# Mutations in an antibody Fv modelled against EngB

The binder covers a surface of helices, strands and loops in the C-terminal portion of EngB, a probable GTP-binding protein from bacteria, where charged side chains mix with hydrophobic ones. All structures and effects on binding here are computational predictions, not measurements.

Target sequence: MNLREVKLVTTAYLPDQLILTGALQVAFAGRSNVGKSSLLNRLFNRKGLAKVSNSPGKTQSVNYFLVNDQIYFVDLPGYGYAKTSAQERRRWQKLLEHYFENSKALAGLAHLIDIRHEPSEHDVLLHEWTAPLVKYHLYVLTKSDKVSRTRQVQAAAALAKQFQIDRESIVSFSAETGDNKHLILQWVSSLMEAKS

Starting design: VH: QVQLVQSGAEVKKPGASVKVSCKASGYSFDYGSIHWVRQAPGQGLEWMGNIDIQFGDTNYAEKFKNRVTMTRDTSISTAYMELSRLRSDDTAVYYCARSIFEMGFDYWGQGTLVTVSS VL: DIVMTQSPLSLPVTPGEPASISCRSSQNLLRRYGKTRLEWYLQKPGQSPQLLIYKVSNRASGVPDRFSGSGSGTDFTLKISRVEAEDVGVYYCFQRYQDSYTFGQGTKVEIK

This is the structural model for those sequences.
């Protein structure tokens, strides 16, 4: 898949602002600071188009990037930021619950996990919750440039065992080197073929 | 277009080894897995094992675990299956197949006939 | 090893009529969080196998909608709503559960 054109077209803060039908969607989720914005900007070949979320004072939202006028790359707000207020956490939870339970256009979820750390409690909960709701998952071990190849193999095997998923559902990725960004784009292309 | 092209037919004696190649084209050969499946004359399909292309680890069927080695060379987009200590009942067509994104064996090689006879 | 048992092993068919093939596993294939990896393949005479169905019920690219898969746990079915002459060959189910990957013994479909 070649990304010729990418536009931020909608930002949703509340459930009634979500796009739930129409063009196919692929969503990106992960813990705050997992490198999701860096991954998206690397895929888009643009600096700063996807913004780091979960900073103090920044309202979390769902951002819809229309790619090639064909498919949405949906940037979900990061989870697990300790300084988030209880009120903001409840709003965020309702927003994501509505999205995952009601989106008819969602084809796949890319779940980002920092390769350097074991999956967090929130990573486990998201996996358990979305496994029956989303037809296609890709698990992206981010920041792969920070560990050896031996550690990458070990991390993938450990994740597959813990999440009870197949190894072919797991890719490593580095925003620093751009390693394996084409695999994520190939995955998106296969989702588009499966739905057509 | 995705294509898996295997090495040509081989005739071997009992006790020898055979190494079958599977060259991939039409996609990036750096992810997913290559599986090896054989079919003896007049028989059904038998899964032998696989290799993960990204990470290089293997999973072998128990029947072949002590005799099979699966490898890949990403620089030439090629997977290999080597079966040692051949017996006459190893006479079969050997297939490679691609598996990515949990979407099944979507592309298969043309098959390689290996004949084991004294 | 998980044994996959197909029924029938031979299935003579009349073109235009429905056909059904059963596949039963020796143990439950339900995964706690993942999808059941149950696949169907057709091997036409003189050809390599070709994928029909993956994850129980998903048609592979280019497979006609007359093919459908269903089932759960230990019992799985491939249905052809209206058989065509090009559908002849041997049909195999295949399961991937943990590190045990196995084919059924095959069902030969032929025109009677």
């Amino acid at each position: 898949m070649n990304l010729r054109e990418v536009k931020l077209v909608t930002t949703a803060y509340l459930p009634d602002q979500l796009i739930l039908t129409g063009a196919l969607q692929v969503a990106f989720a992960g813990r705050s600071n997992v490198g999701k914005s860096s991954l998206l900007n690397r895929l888009f070949n643009r600096k700063g188009l996807a913004k780091v979320s979960n900073s103090p004072g920044k309202t979390q939202s769902v951002n819809y990037f229309l790619v090639n006028d064909q498919i949405y790359f949906v940037d979900l707000p990061g989870y697990g930021y300790a300084k988030t207020s209880a009120q903001e956490r409840r709003r965020w939870q309702k927003l994501l619950e509505h999205y995952f339970e009601n989106s008819k256009a969602l084809a796949g979820l890319a779940h980002l996990i920092d390769i350097r750390h074991e999956p967090s409690e929130h990573d486990v909960l998201l996996h358990e919750w979305t496994a029956p709701l989303v037809k296609y998952h890709l698990y992206v071990l981010t920041k792969s440039d920070k560990v050896s190849r031996t550690r990458q193999v070990q991390a993938a095997a450990a994740l597959a065992k813990q999440f009870q998923i197949d190894r072919e559902s797991i890719v490593s990725f580095s925003a620093e080197t751009g390693d394996n960004k084409h695999l994520i784009l190939q995955w998106v292309s296969s989702l588009m073929e499966a739905k057509s | 277009q995705v294509q898996l092209v295997q090495s040509g037919a081989e005739v071997k004696k009992p006790g020898a080894s055979v190494k079958v190649s599977c060259k991939a084209s039409g996609y990036s050969f750096d992810y997913g897995s290559i599986h090896w499946v054989r079919q003896a004359p007049g028989q059904g399909l038998e899964w032998m094992g696989n290799i993960d292309i990204q990470f290089g680890d293997t999973n072998y069927a128990e029947k072949f675990k002590n005799r099979v080695t699966m490898t890949r060379d990403t620089s030439i987009s090629t997977a290999y299956m080597e079966l040692s200590r051949l017996r006459s009942d190893d006479t079969a067509v050997y297939y490679c197949a691609r598996s990515i994104f949990e979407m099944g064996f979507d592309y298969w090689g043309q098959g390689t006939l290996v004949t084991v006879s004294s | 090893d998980i044994v996959m048992t197909q029924s029938p092993l031979s299935l003579p068919v009349t073109p235009g009529e429905p056909a059904s093939i059963s596949c039963r596993s020796s143990q439950n294939l339900l995964r706690r969080y993942g999808k059941t990896r149950l696949e169907w393949y057709l091997q036409k005479p003189g050809q390599s196998p070709q994928l029909l169905i993956y994850k129980v019920s998903n048609r592979a690219s280019g497979v006609p909608d007359r093919f459908s898969g269903s089932g759960s746990g230990t019992d799985f079915t491939l249905k052809i709503s209206r058989v065509e002459a090009e559908d002849v060959g041997v049909y195999y189910c295949f399961q991937r559960y943990q590190d045990s990957y196995t084919f059924g013994q095959g069902t030969k479909v032929e025109i009677k």

Numbering is sequential along each chain and follows no antibody scheme. Binder residues are marked VH or VL; unmarked residues belong to the target. Each trial mutates the incumbent, the best design so far.

1. VH receives D to W at position 57 and E to D at position 102. VH D57 forms a salt bridge with R167, while VH E102 hydrogen-bonds to E168 and S169. With these mutations, predicted binding suffers greatly. The tryptophan lies against V153, A157 and R167 without pairing charges, and the shorter acid sits near both D166 and E168. The lost salt bridge, added repulsion or both may be responsible.

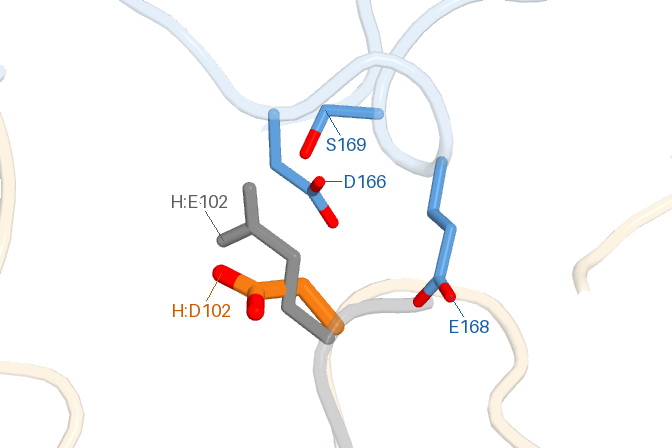
VH E to D at position 102, with the old side chain gray, the new one orange, and target D166, E168 and S169 blue. The close-ups each come from a single predicted structure, whose polar contacts are dashed; the text follows the consensus of the predictions, so the two can differ.

2. E to S at VH position 102 accompanies R to K at VL position 32. VH E102 contacts E168 and S169, and VL R32 grazes Q164. In this binder, the pair sharply reduces predicted binding. The serine hydrogen-bonds to D166 but leaves S169, and the lysine rests on Q164. These exchanges do not readily explain so large a loss.

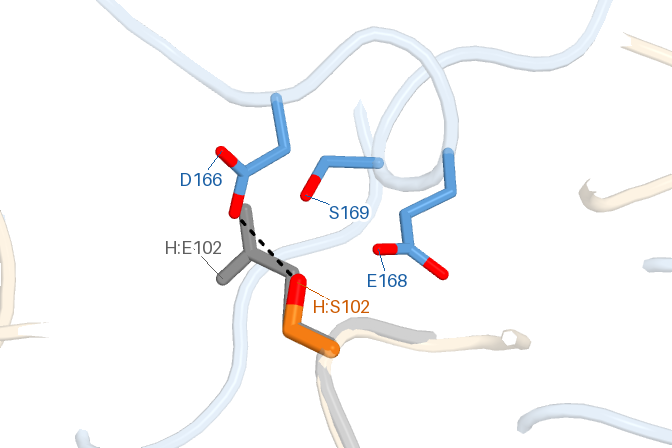
VH E to S at position 102, with D166, E168 and S169.

3. R to G at VH position 98 removes a CDR-H3 side chain that has no consistent target contact. The variant is predicted to bind about as well as the incumbent, which stays. The glycine also makes no lasting contact, suggesting that this position contributes little directly.

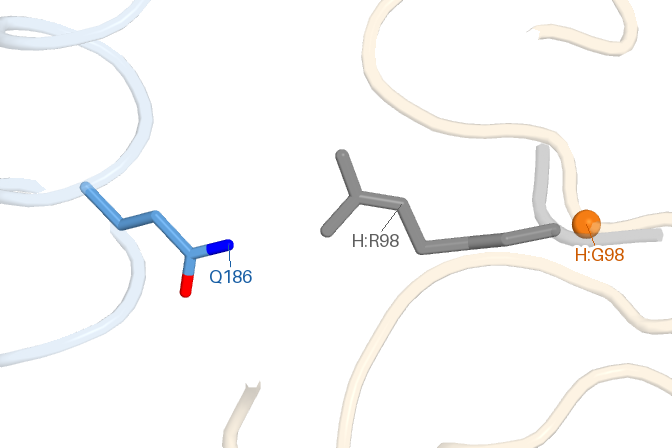
VH R to G at position 98, with Q186.

4. M to L at VH position 103 comes with K to W at VL position 35. VH M103 lies against Y136 and S190, and VL K35 hydrogen-bonds to the backbone of A131 and V134. The predicted affinity trails that of the incumbent. The tryptophan preserves those bonds and adds contact with K135, but the leucine loses S190. Its shorter reach may matter, although neither mutation is tested alone.

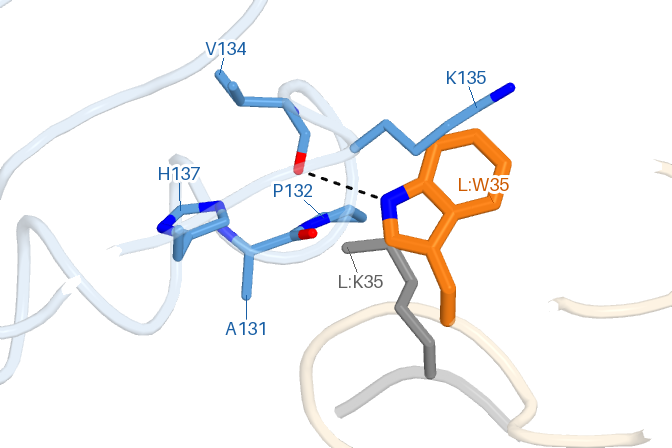
VL K to W at position 35, with A131, V134 and K135.

5. S to N at VH position 99 replaces a CDR-H3 serine that hydrogen-bonds to E168. With this mutation, predicted binding improves, and the variant becomes the incumbent. The asparagine packs against E168, which also gains contact with VH S33 and a hydrogen bond from VH H35. VH E102 gives up its bonds to E168 and S169, moves away from D166 and meets Y136. A closer fit around E168 and less repulsion probably account for the gain.

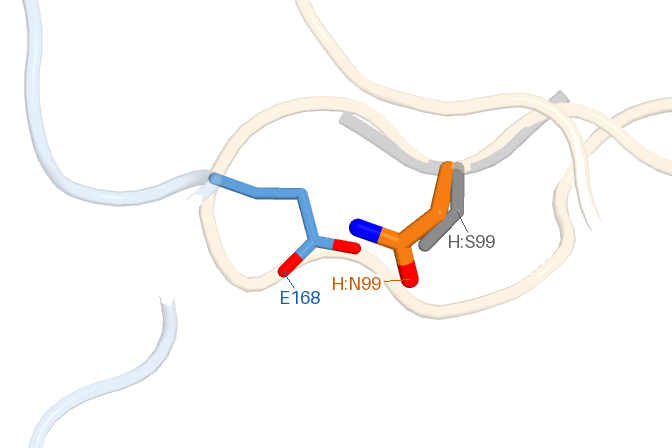
VH S to N at position 99, with E168.

6. M to R at VH position 103 puts a charge where methionine touches Y136 and S190. In this binder, the mutation reduces computed binding. The arginine retains Y136 but trades packing against S190 for a bond to its backbone. As with leucine, the lost packing may be the cost.

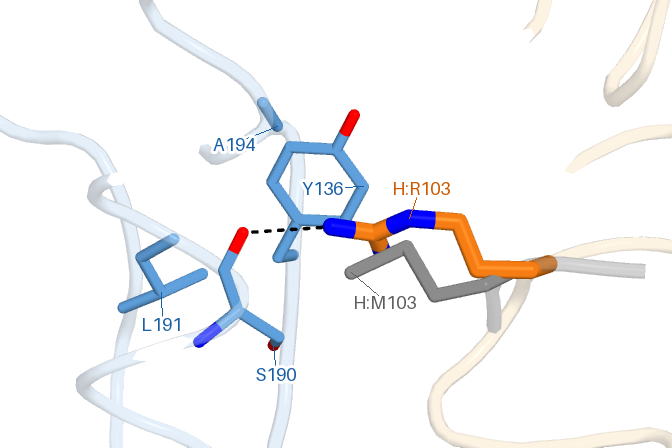
VH M to R at position 103, with Y136 and S190.

7. F to V at VH position 101 is paired with K to M at VL position 55. VH F101 sits against L138, Q186 and W187, while VL K55 bonds to the K135 backbone and touches Y136. The variant is modelled as a severely compromised binder. The valine only brushes W187 and S190, and the methionine scarcely reaches K135. Losing either the aromatic bulk or the hydrogen-bond donor could weaken the interface.

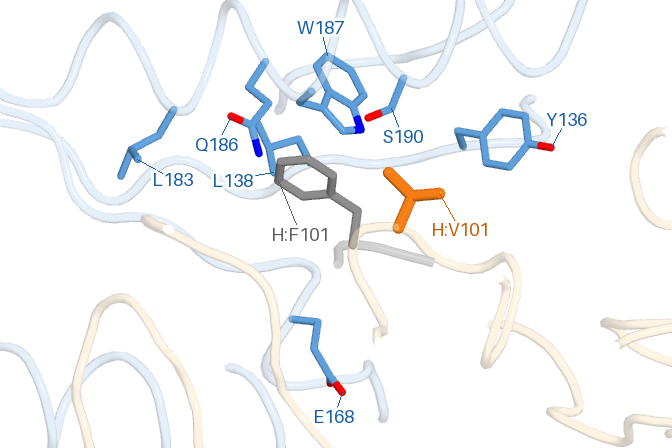
VH F to V at position 101, with L138, Q186, W187 and S190.

8. E to M at VH position 102 joins Y to V at VL position 33. VH E102 now touches Y136 and bonds to the H137 backbone. VL Y33 covers H127, E128 and Q164, hydrogen-bonding to H127 and E128. The expected affinity falls far below that of the incumbent. Neither new residue can be placed reliably, so the structural cause remains open.

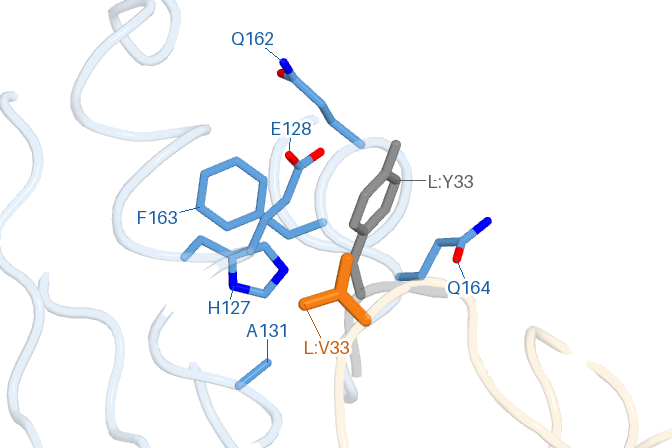
VL Y to V at position 33, with H127, E128 and Q164.

9. Q to F at VH position 54 alters a CDR-H2 residue that touches V171 and hydrogen-bonds to R149, I170 and S172. With this substitution, modelled binding suffers. The phenylalanine rests on N180 instead. Its ring cannot reproduce the amide's hydrogen bonds, which suggests that the backbone around S172 prefers a polar partner.

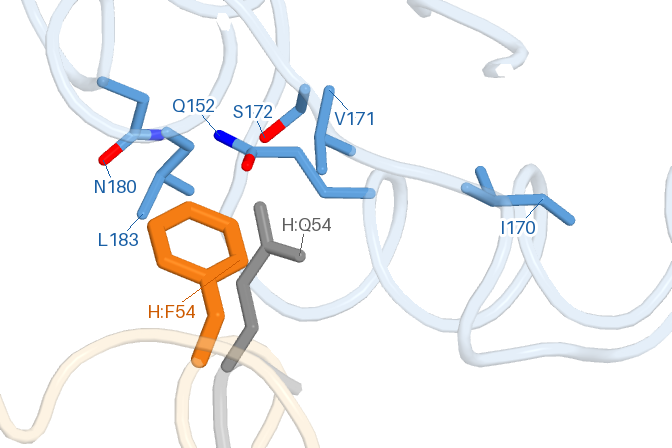
VH Q to F at position 54, with I170, V171, S172 and N180.

10. F to L at VH position 55 accompanies N to D at VL position 58. VH F55 contacts Q152, V153, A156 and R167, and VL N58 hydrogen-bonds to K135. In this binder, the pair boosts predicted binding, and both mutations enter the incumbent. The leucine keeps Q152 and V153, while R167 gains a salt bridge with VH D52. The new aspartate pairs with the charge of K135 and hydrogen-bonds to Y136. Better charge pairing is a plausible cause, but the contributions cannot be separated.

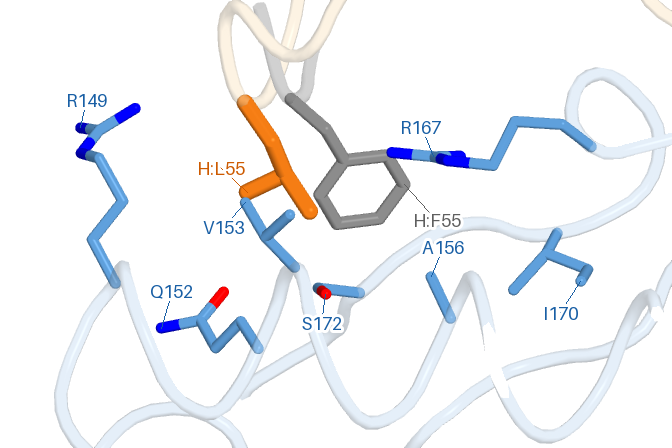
VH F to L at position 55, with Q152, V153, A156 and R167.

11. N to Q at VH position 99 lengthens the amide lying against E168. The variant behaves computationally as a much weaker binder. The glutamine hydrogen-bonds to D166 and E168, while VL R96 switches its salt bridge from E168 to D166. The extra methylene apparently disturbs the arrangement around E168 by more than the new bonds repay.

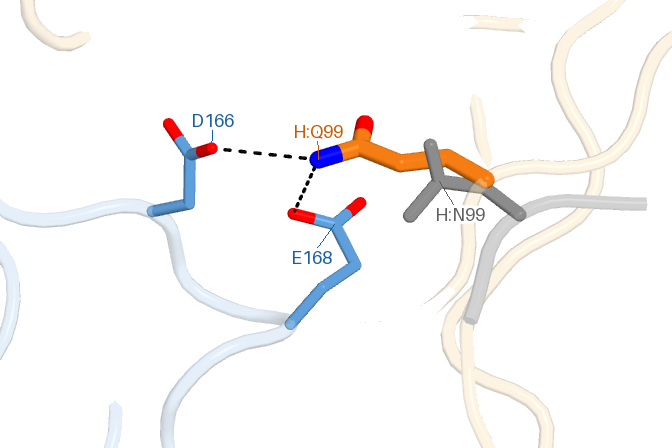
VH N to Q at position 99, with D166 and E168.

12. VH receives N to S at position 99 and F to Y at position 101. VH N99 touches E168, and VH F101 contacts L138, Q186 and W187. The predicted affinity lags far behind that of the incumbent. The tyrosine keeps the ring's contacts and bonds to Q186 and the L183 backbone. The serine bonds to E168, but VH S33 loses its hold there. Undoing trial 5 probably contributes, leaving the effect of the tyrosine hydroxyl uncertain.

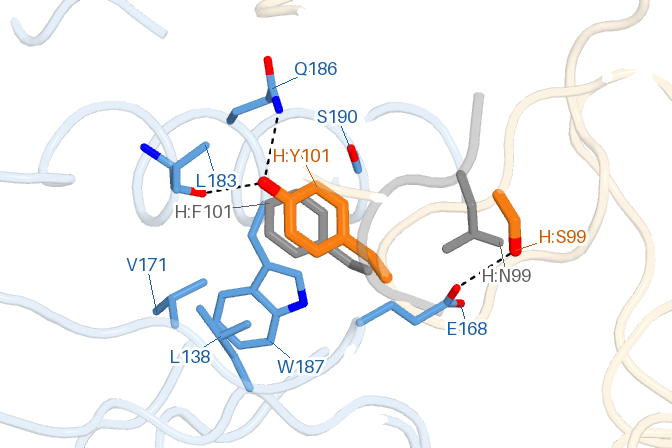
VH N to S at position 99 and F to Y at position 101, with L138, E168, L183, Q186 and W187.

13. L to E at VH position 55 introduces an acid where leucine meets Q152 and V153. With this mutation, computed binding suffers heavily. The glutamate forms a salt bridge with R149 and keeps V153 but leaves Q152, while VH S33 and VH H35 lose contacts with E168. The patch seems to prefer a nonpolar partner, perhaps because stripping water from a carboxylate is costly.

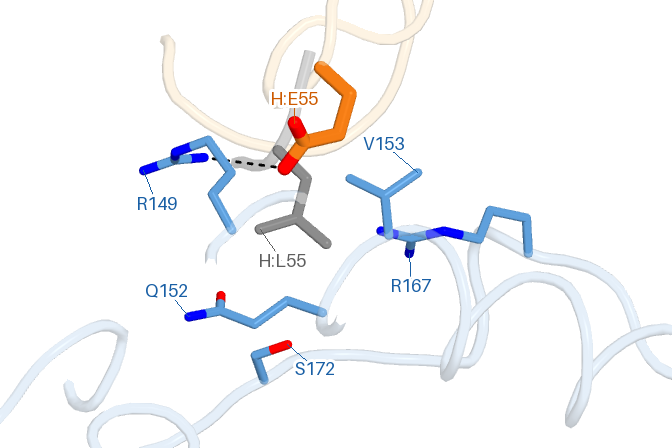
VH L to E at position 55, with R149, Q152 and V153.

14. D to L at VL position 58 replaces the CDR-L2 acid that engages K135 and Y136. In this binder, the mutation lowers predicted binding. The leucine rests against K135 with neither the salt bridge nor the hydrogen bond, suggesting that these polar interactions are worth more here than nonpolar contact.

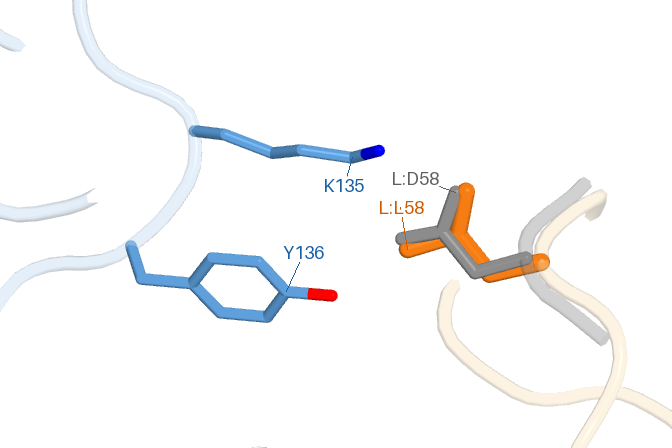
VL D to L at position 58, with K135 and Y136.

15. F to K at VH position 101 exchanges the ring against L138, Q186 and W187 for a flexible cation. The variant is modelled as a compromised binder. The lysine only skims L138 and E168, and VL K35 loses its bonds to A131 and V134. This single mutation supports a preference for aromatic packing at the site.

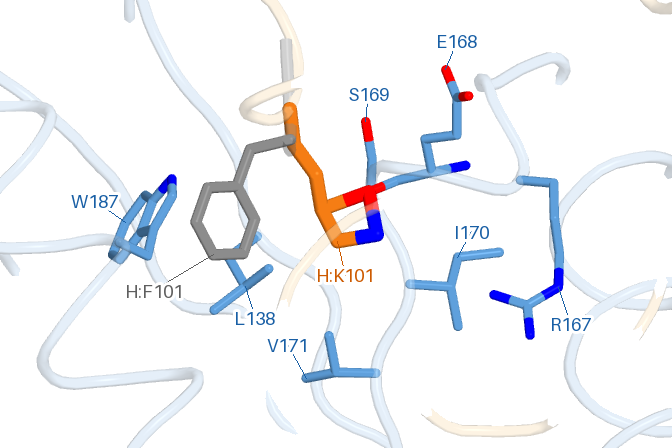
VH F to K at position 101, with L138, E168 and W187.

16. D to E at VH position 57 comes with R to H at VL position 32. VH D57 touches V153 and forms a salt bridge with R167, while VL R32 grazes Q164. The computed affinity trails far behind that of the incumbent. The glutamate keeps V153 but loses the bridge, and the histidine remains peripheral. Acid length may be critical for meeting R167, although the paired mutation prevents firm attribution.

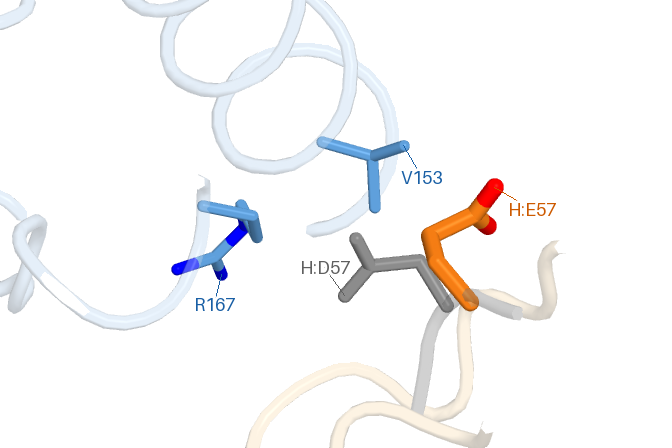
VH D to E at position 57, with V153 and R167.

17. VL receives D to Y at position 58 and Y to W at position 101. VL D58 bonds to K135 and Y136, while VL Y101 hardly reaches E168. With these mutations, predicted binding declines. The new tyrosine lies against K135 and Y136, the tryptophan stays marginal, and VL K35 loses contacts with A131, V134 and K135. As in trial 14, removing the acid is a likely contributor.

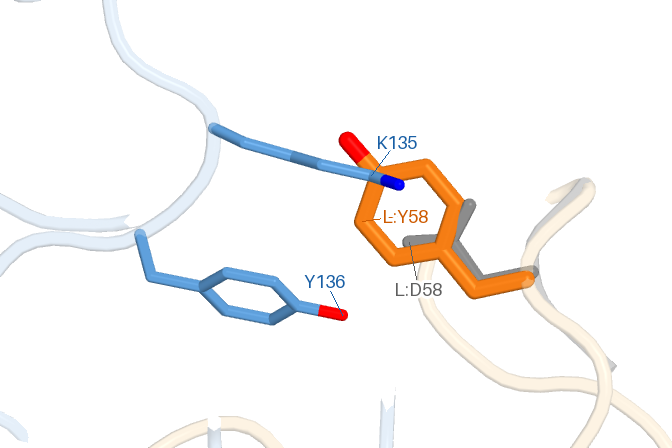
VL D to Y at position 58, with K135 and Y136.

The best design overall comes from trial 10. It carries S to N at VH position 99, F to L at VH position 55 and N to D at VL position 58. Its predicted binding is far better than that of the starting design, and its interface is modelled with confidence.

Final design: VH: QVQLVQSGAEVKKPGASVKVSCKASGYSFDYGSIHWVRQAPGQGLEWMGNIDIQLGDTNYAEKFKNRVTMTRDTSISTAYMELSRLRSDDTAVYYCARNIFEMGFDYWGQGTLVTVSS VL: DIVMTQSPLSLPVTPGEPASISCRSSQNLLRRYGKTRLEWYLQKPGQSPQLLIYKVSDRASGVPDRFSGSGSGTDFTLKISRVEAEDVGVYYCFQRYQDSYTFGQGTKVEIK

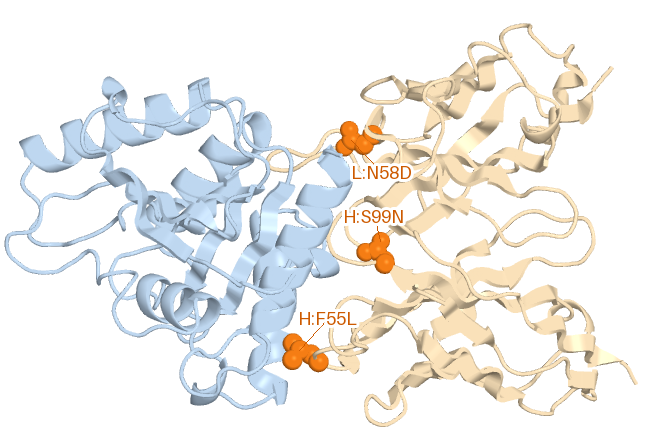
The final complex, with the target pale blue, the binder pale orange and side chains that differ from the start as orange spheres.

Against this surface, the predictions favor closely fitted polar groups around the target's charges. E168 is best served by asparagine at VH position 99, supported by VH S33, VH H35 and VL R96, while VL R31 and VL R37 pair with D166. Short acids suit the basic residues, with VH D52 and VH D57 meeting R167 and VL D58 meeting K135. VH Q54 supplies a polar partner for the S172 backbone.

For packing, the predictions favor phenylalanine at VH position 101 against L138 and W187, methionine at VH position 103 against Y136 and S190, and a nonpolar residue such as leucine at VH position 55. VH E102 and VL Y33 appear worth retaining, though the evidence comes only from paired mutations. The predictions disfavor charges at VH positions 55, 101 and 103, and hydrophobic replacements at VH position 54 or VL position 58. Even a conservative change in length, as at VH position 99, can weaken predicted binding while adding hydrogen bonds, so each new contact should be weighed against those it displaces.